The starting design is a helical minibinder of 67 residues, modelled against an S9 family peptidase from Streptomycetaceae.

Target: MESPSTGAEHEAPTTRYAITADGAYAARLALDGESWFPERWTLDGPEPYAVPLPGGQPEEPGTEVHPMGDGRVLIHRLVERRHAFSLLYPTGPGTGELAVGAVECGSDTYVTLLPPAPGGERAYALAVCETSTAVWLVAGGAAGPERVAEVPGRCSGGVWLEPAGRMLALDRELAGRTKTVVVDLGRDGEVSPLLEIAPDSDDRLLLADPDSGLVVISSDAASPGQELLGWGVLGSTLPVRFPAALRLPDCTVTPFAIQPGQVLTPETCAVALRVDGPLGTWIATWHPTDPRLRHLPAPEGWLPSSGLWTPEGVLRLPCSTAQTPCGVAELTPPTATPPPAGAAKAEEPETPRPVPLQKAPLAKAAAG

Starting design: SFRRKEAAERAKEFISSGRWKELVEILESLSDEELEELYEEFKEDPDASEDDIEFLYLMIQLALRRR

Here is the predicted structure of the unmutated complex.
């Protein structure tokens, strides 16, 4: 029985499944026997299919992959202290590789890919040190990797706030506290505050829907040492709220997808949640106006924490089994709300700079 | 039977009060046949909501998969 590596590893790549913002492509490391290889999924047709992208040698388990909007796959490899980035694409039976370049970092720097940016033309990585974090453009630029921002503190997470891929939210640990900031990539990485529930709380932005402005957050402000899930709307005058329905005993609840396209009614957006309970993992769905969660079995082979909603309220869940190595299960929860008839006319928001979220009343959140 | 009804009442209480560890202990103590009987008795409870019935079913299926 082989134990996991004891290094500075905090997340195994075998569960990472990244989907483009528009849902058209996904990428992962797949396993053939004991050999890891990149794999691109094509999701926007009548049936999903996968394209293997093997190189000359198996990939290391720590290698990261990331789907691009044009169907190429960005790969992040670490060789010694060199973080190399390449774009992979199929060439018939083989794999083409276009080197983007590399970032060299000290041994105390952690480098990880950010979630796929809107538009699918650019990709970014965080390089995280003890006292600062750099944001690197690692695909879609004019020449090799380019540092586009530097943020004081140790950043983590990564949530895109609007459809142009200009506003990136990061959770920043500074002076022992975690708060969410916005990095404005259209203004030389200018940093501004977004989420602070209380001065001495740890607060994190988990998900955002760029269309509606719905956000899902966590905070321990109401109960020190216990993070509660909350929700709010970017640009709203209403405070962040912490519904009791999201507090499940002896479970870990992890939001993973927000229904898009609900521009005028963010509180009716469905939210998909992974639930890890005493007997295993399942799925829940919820929306802000629903007093309780709906609990659903996870499909066989579900790639946990992966999935997306259609605007019509169908939850699409990537699955891999021996019989169906590349599949999608679809669930239509009973409380899903179809988009308003006018959703297709929605225009780009005119206000590119997000305002800080309103603080939640702590008395409501502390009940429990 | 009396014991089956008692188990269904305890399951209902644990679901509604959020005592899910205690629910799991009940489910793991029962045979496959007893789990089916528990589910059928729970469905007949007029106070059990459709959501609670579906949740119990989910938990039973998870327990069976662990065996």
């Amino acid at each position: 029985m082989e134990s996991p590596s004891t290094g500075a590893e905090h997340e195994a790549p075998t569960t990472r499944y990244a989907i483009t913002a528009d849902g058209a492509y996904a990428a992962r490391l797949a396993l053939d026997g004991e050999s890891w290889f990149p794999e691109r999924w094509t999701l926007d047709g009548p049936e999903p299919y996968a394209v293997p992208l093997p190189g000359g040698q198996p990939e290391e388990p720590g290698t990261e992959v990331h789907p691009m909007g044009d169907g190429r796959v960005l790969i992040h490899r670490l060789v010694e202290r060199r973080h190399a980035f390449s774009l992979l694409y199929p060439t018939g039976p083989g794999t083409g590789e276009l080197a983007v370049g590399a970032v060299e970092c000290g041994s105390d720097t952690y480098v990880t890919l950010l979630p796929p940016a809107p538009g699918g033309e650019r990709a970014y990585a965080l390089a995280v040190c003890e006292t600062s974090t750099a944001v690197w453009l690692v695909a879609g630029g004019a020449a090799g990797p380019e540092r586009v921002a530097e943020v004081p503190g140790r950043c983590s997470g990564g949530v895109w706030l609007e459809p142009a891929g200009r506003m990136l939210a990061l959770d920043r640990e500074l002076a022992g506290r975690t708060k969410t900031v916005v990095v404005d990539l259209g203004r030389d990485g200018e940093v501004s505050p977004l989420l602070e529930i209380a001065p001495d709380s740890d607060d994190r932005l988990l998900l955002a829907d760029p269309d509606s402005g719905l956000v899902v957050i966590s905070s321990d402000a109401a109960s020190p040492g216990q993070e509660l899930l909350g929700w709010g709307v970017l640009g709203s005058t209403l405070p962040v709220r912490f519904p009791a329905a999201l507090r499940l005993p002896d479970c870990t609840v992890t939001p993973f997808a927000i229904q898009p396209g609900q521009v005028l009614t963010p509180e009716t957006c469905a939210v998909a949640l992974r639930v890890d309970g005493p007997l295993g993992t399942w799925i829940a769905t919820w929306h802000p106006t629903d007093p309780r969660l709906r609990h659903l079995p996870a499909p066989e082979g579900w790639l946990p924490s992966s999935g997306l909603w259609t605007p019509e309220g169908v939850l699409r869940l990537p699955c891999s089994t021996a019989q169906t190595p590349c599949g999608v299960a679809e669930l239509t929860p009973p409380t899903a709300t179809p988009p308003p008839a006018g959703a297709a006319k929605a225009e780009e928001p005119e206000t590119p700079r997000p305002v800080p979220l309103q603080k939640a009343p702590l008395a409501k959140a502390a009940a429990g | 039977s009396f014991r089956r009804k008692e188990a269904a009442e305890r399951a209902k209480e644990f679901i509604s009060s959020g005592r899910w560890k205690e629910l799991v202990e009940i489910l793991e103590s029962l045979s496959d046949e007893e789990l089916e009987e528990l589910y059928e008795e729970f469905k007949e409870d007029p106070d059990a909501s459709e959501d609670d019935i579906e949740f119990l079913y989910l938990m039973i299926q998870l327990a069976l998969r662990r065996r």

The binder meets the target with its second and fourth helices. On helix 2, W20 rests against target L248, P249 and C251, K21 forms a salt bridge with target D250, V24 touches target P278 and L279, and E28 also reaches L279. On helix 4, D51 pairs with target R292 and R294, while F55, L58, M59 and L62 cover a strand surface formed by target W282 and H295. M59, L62, A63 and R66 gather around the target's loop residue L279.

All structures and outcomes here are model predictions, and none comes from an experiment. Each candidate is compared with the working design, the best one so far, and every mutation is in the binder.

## Candidate 1: G18A, L58S

G18A with L58S gives a large predicted loss. G18, in a loop, only grazes target P249, whereas L58 lies against target W282, H295 and P297. The candidate has no reliable pose, so its contacts cannot be read. Replacing leucine with a small polar serine plausibly strips away hydrophobic contact, though the loss of glycine's flexibility may also matter.

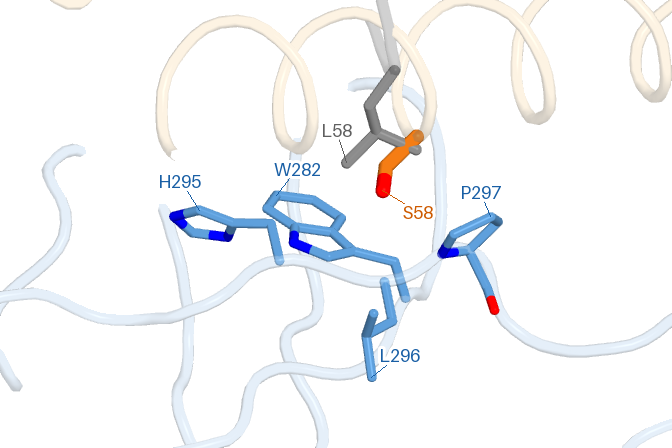
L58S beside target W282, H295, L296 and P297, with the old side chain gray, the new one orange and the target's residues blue. Only one of the repeated predictions is pictured each time, with dashes for its possible hydrogen bonds; the description keeps to bonds found in a majority of the models.

## Candidate 2: M59Y

With M59Y, predicted affinity falls sharply. Methionine fits against both target L279 and W282, and with tyrosine the model finds no convincing placement for the binder. A likely reason is that a broad, rigid ring cannot follow the path of a slender, flexible chain.

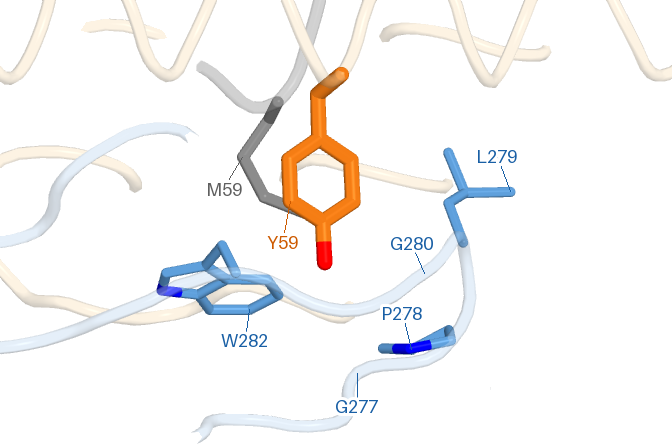
M59Y with target G277, P278, L279, G280 and W282.

## Candidate 3: A63I

A63I is inferior by the score. Isoleucine touches target L279 just as alanine does, but binder E28 loses its contact with that residue. The larger, β-branched side chain may shift how the two helices share L279, without finding a new partner in return.

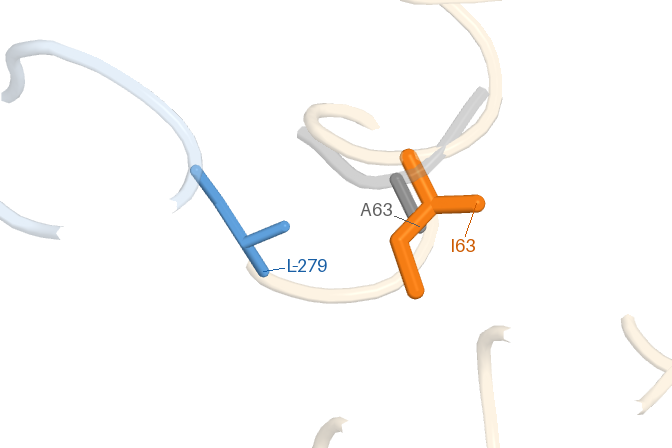
A63I next to target L279, with the old binder overlaid on the new pose.

## Candidate 4: V24L, L58Q

Combining V24L and L58Q brings a large predicted loss. In the working design, V24 sits against target P278 and L279, and L58 against target W282, H295 and P297. No trustworthy pose remains. Leucine could crowd the loop, or glutamine's amide could be a poor match for the ring surfaces, and the pair does not separate these possibilities.

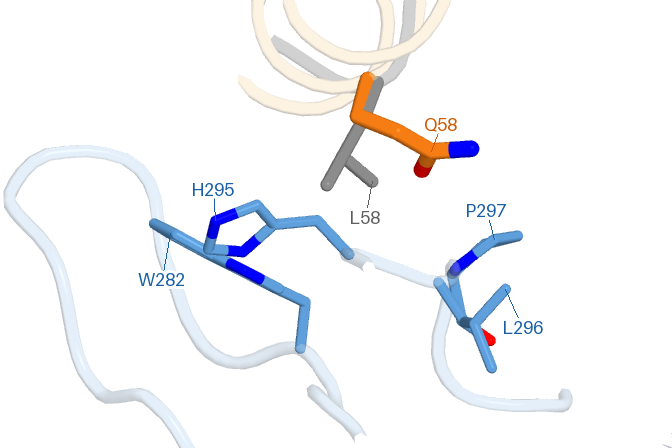
L58Q among target W282, H295, L296 and P297, with the variant placed on the earlier design's pose.

## Candidate 5: K21Q, E28P

Predicted affinity drops steeply for K21Q with E28P. The salt bridge from K21 to target D250 is gone, and glutamine only brushes P249 and D250. P28 hardly reaches target L279. Binder W20 also lets go of target P249, and M59 of L279. Proline lacks the backbone NH that a helix uses for hydrogen bonding, so a distorted helix 2 may add to the lost charge pair.

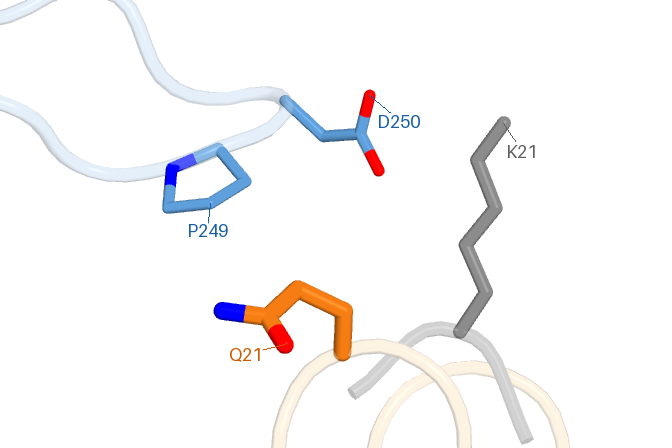
K21Q near target P249 and D250, with the old binder superposed on the new pose.

## Candidate 6: M59I

M59I is far inferior by the score. Isoleucine keeps methionine's contact with target W282 but misses L279. Farther away, the salt bridges from K21 to target D250 and from D51 to target R292 disappear, while binder D52 picks up R292. Branching close to the backbone seems to change how the binder sits. Taken with tyrosine, this suggests that position 59 is sensitive to shape.

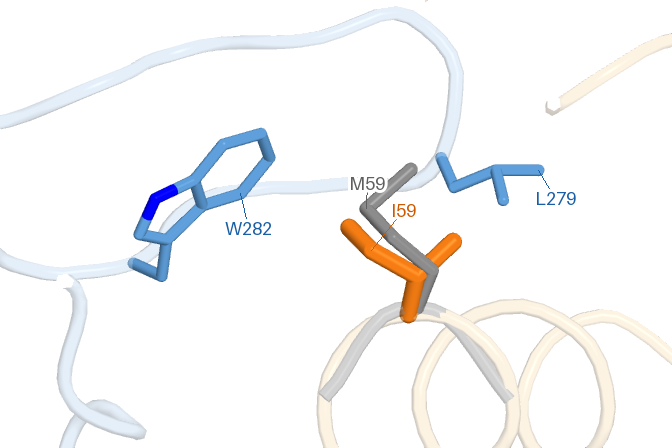
M59I with target L279 and W282.

## Candidate 7: E28D, R66M

The pair E28D and R66M produces a large predicted loss. Methionine preserves the contact R66 makes with target L279, but the shorter D28 has no stable contact with the target, and W20 slips off target P249. Aspartate's shorter reach and weaker helix preference are plausible causes, although the removal of arginine cannot be excluded.

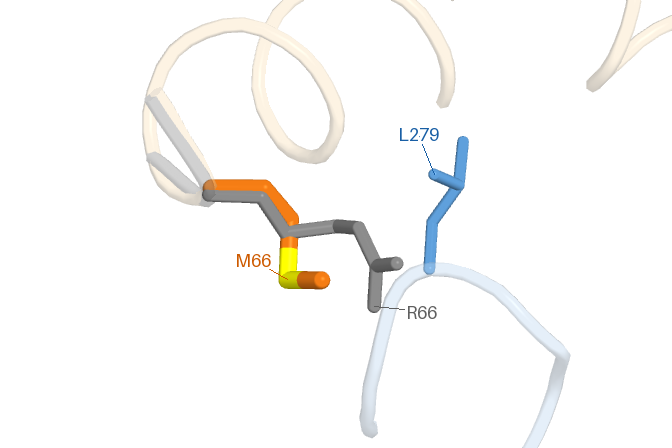
R66M beside target L279, with the old binder overlaid on the new pose.

## Candidate 8: K21E, F55L

K21E together with F55L lowers predicted affinity greatly. Glutamate puts a negative charge next to target D250, where lysine offered a positive one. L55 still touches target H295, as phenylalanine does. Binder W20 trades target P249 and C251 for H295, and D51 loses its salt bridge to target R292. Charge repulsion and a smaller side chain at 55 could both contribute to this rearrangement.

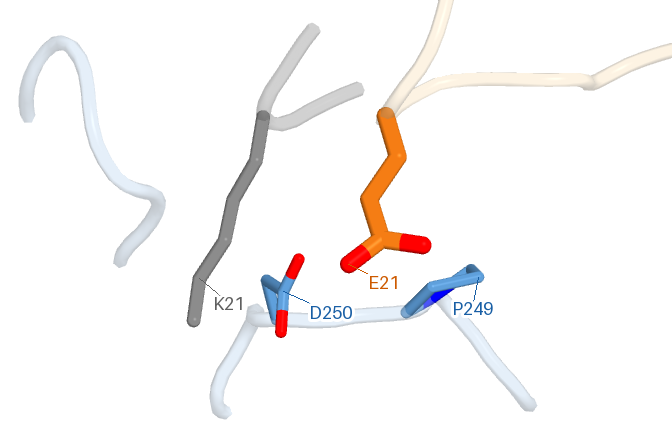
K21E near target P249 and D250.

## Candidate 9: L58N

L58N alone causes a large predicted loss. Leucine's fit against target W282, H295 and P297 gives way to a complex the model cannot place with confidence. This time the effect belongs to position 58. Serine, glutamine and asparagine all accompany the same result, which suggests that this patch needs a nonpolar side chain.

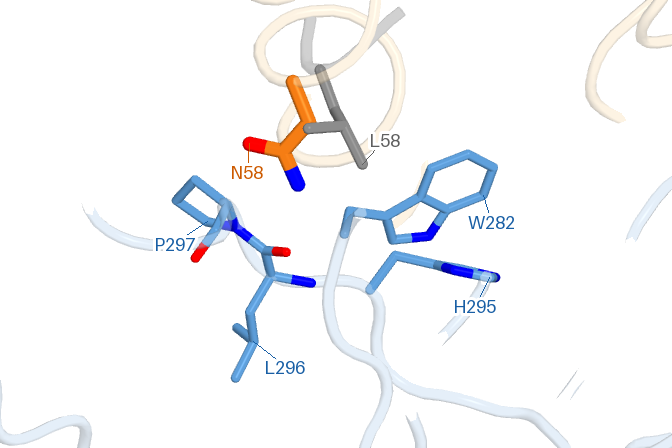
L58N among target W282, H295, L296 and P297.

## Candidate 10: L62I

Predicted affinity falls a long way with L62I. Leucine spans target L279 and W282, while isoleucine retains only L279. Binder L58 gains target L296, but W20 loses target P249. The two side chains are isomers, so the position of the branch probably decides whether residue 62 reaches the tryptophan.

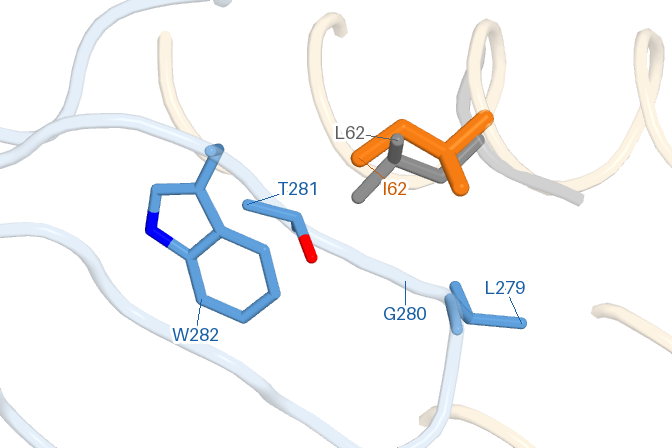
L62I with target L279, G280, T281 and W282.

## Candidate 11: D51Q, R66V

D51Q with R66V is a predicted loss. Glutamine still lies against target R292 and hydrogen-bonds to it, but aspartate's salt bridges to R292 and R294 are gone. Valine maintains the contact with target L279. Elsewhere, K21 no longer pairs with target D250, and M59 leaves L279. One hydrogen bond may not repay these losses, though neither mutation can be singled out.

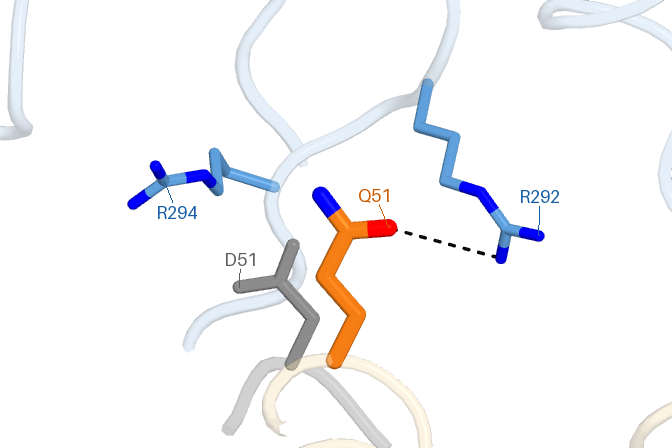
D51Q near target R292 and R294.

## Candidate 12: L27A, R66Q

By the score, L27A with R66Q is far inferior. L27 makes only glancing contact with target L279, and R66 rests against it. The candidate yields no dependable pose. L27 might support the binder's own fold, but the contacts do not establish a cause.

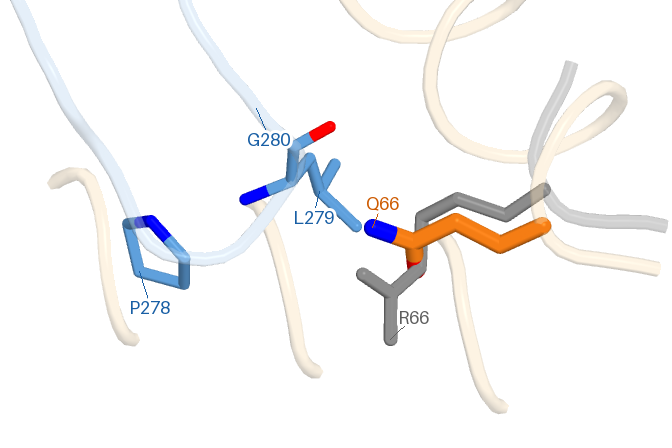
R66Q with target P278, L279 and G280.

## Candidate 13: K21E

With K21E on its own, predicted affinity falls. Glutamate still touches target D250, but like charges now face each other in place of a salt bridge, and repulsion is the natural explanation. The loss is smaller than in candidate 8, suggesting that F55L adds a cost there despite keeping contact with target H295.

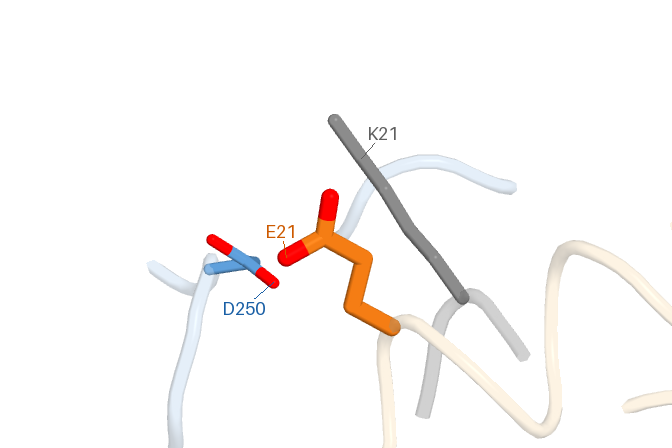
K21E beside target D250.

## Candidate 14: V24A

V24A delivers a large predicted gain. Alanine gives up valine's contact with target P278 and keeps L279. Binder L58 now also reaches target L296, while the salt bridge from K21 to target D250 is lost, so that bridge is evidently dispensable here. A smaller side chain may let the binder settle more comfortably against the loop, and alanine also favors helices more than valine does. V24A is carried into the working design.

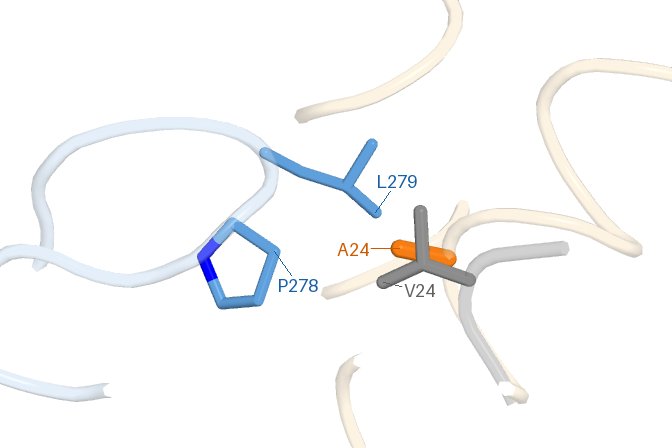
V24A with target P278 and L279.

## Candidate 15: F55Y, R66E

Adding F55Y and R66E to the new working design gives a large predicted loss. F55 lies against target H295 and R66 against target L279, but after the mutations the binder's placement is too uncertain to interpret. Tyrosine adds a hydroxyl that needs room and a partner, and glutamate reverses a charge. Either could be responsible.

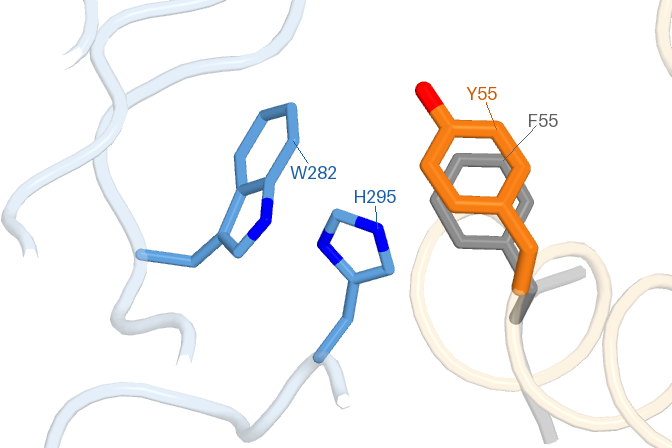
F55Y near target W282 and H295.

## Candidate 16: D51Y, E54D

Predicted affinity rises with D51Y and E54D. In place of aspartate's salt bridges to target R292 and R294, tyrosine lies against R292 and hydrogen-bonds to target H295 and the backbone of target L293. Binder W20 gains a backbone hydrogen bond to target D250. Position 54 has no lasting target contact before or after. Tyrosine's mix of ring surface and hydrogen bonding is therefore the likelier source of the gain, but it is not tested alone. Both mutations join the working design.

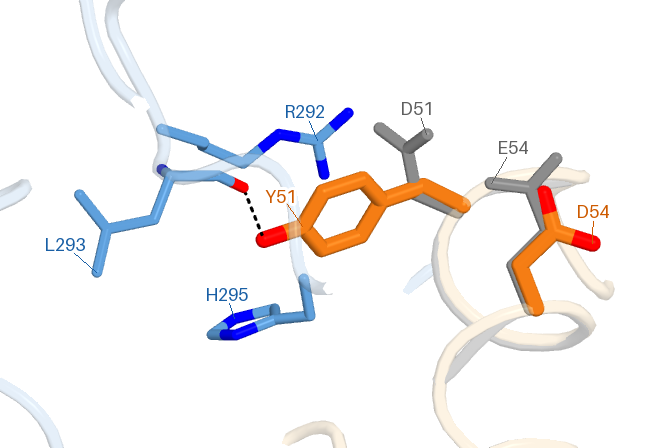
D51Y and E54D with target R292, L293 and H295, with the old binder overlaid on the new pose.

## Candidate 17: M59Q, A63L

M59Q with A63L leaves predicted affinity essentially unchanged. Glutamine keeps target W282 but loses L279, which L63 touches as alanine does. Binder F55 gains target W282, and W20 loses target P249. Glutamine resembles methionine in being flexible and unbranched near the backbone, which may explain why it is tolerated, although L63 could be compensating. Neither mutation is kept.

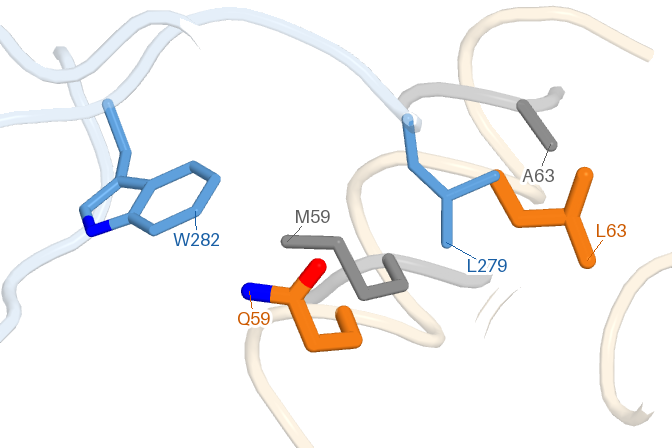
M59Q and A63L with target L279 and W282.

## What the target asks of a binder

The best design is candidate 16, which carries V24A, D51Y and E54D. It is far superior to the start by the score, and its interface is modelled with confidence.

Final design: SFRRKEAAERAKEFISSGRWKELAEILESLSDEELEELYEEFKEDPDASEYDIDFLYLMIQLALRRR

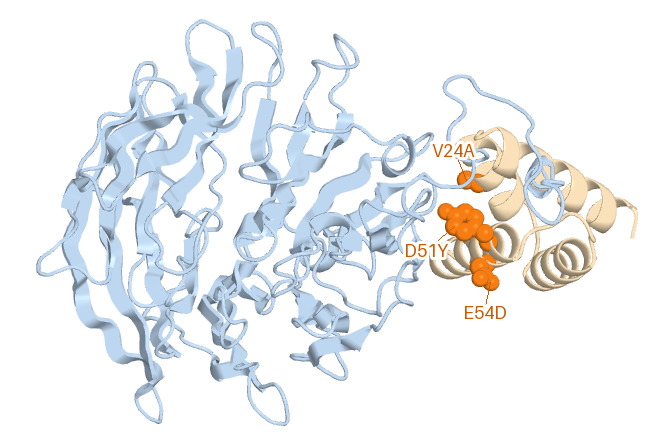
The whole final complex, with the target pale blue, the binder pale orange and the side chains that differ from the start as orange spheres.

The predictions favor a closely fitted, largely nonpolar face over target L279 and W282. Leucine suits binder position 58, where it covers target W282, H295, L296 and P297, and position 62, where it spans L279 and W282. Position 59 appears to need a slim, flexible chain such as methionine. Phenylalanine remains the best-supported choice at 55, against target H295.

Around target L279, the predictions favor a small alanine at 24. A63, E28 and R66 complete that rim, though the last two are only ever mutated alongside other positions. W20, never varied, lies against target L248, P249, C251 and W282.

At the polar edges, lysine at 21 is preferred to an acid beside target D250, even though the final design holds it by packing and a backbone hydrogen bond, without a salt bridge. Tyrosine at 51, introduced together with D54, suits target R292, L293 and H295.

The changes to avoid, according to the predictions, are polar residues at 58, tyrosine at 59, a negative charge at 21, and isoleucine at 59, 62 or 63. On this surface, a hydrophobic side chain also has to have the shape that fits.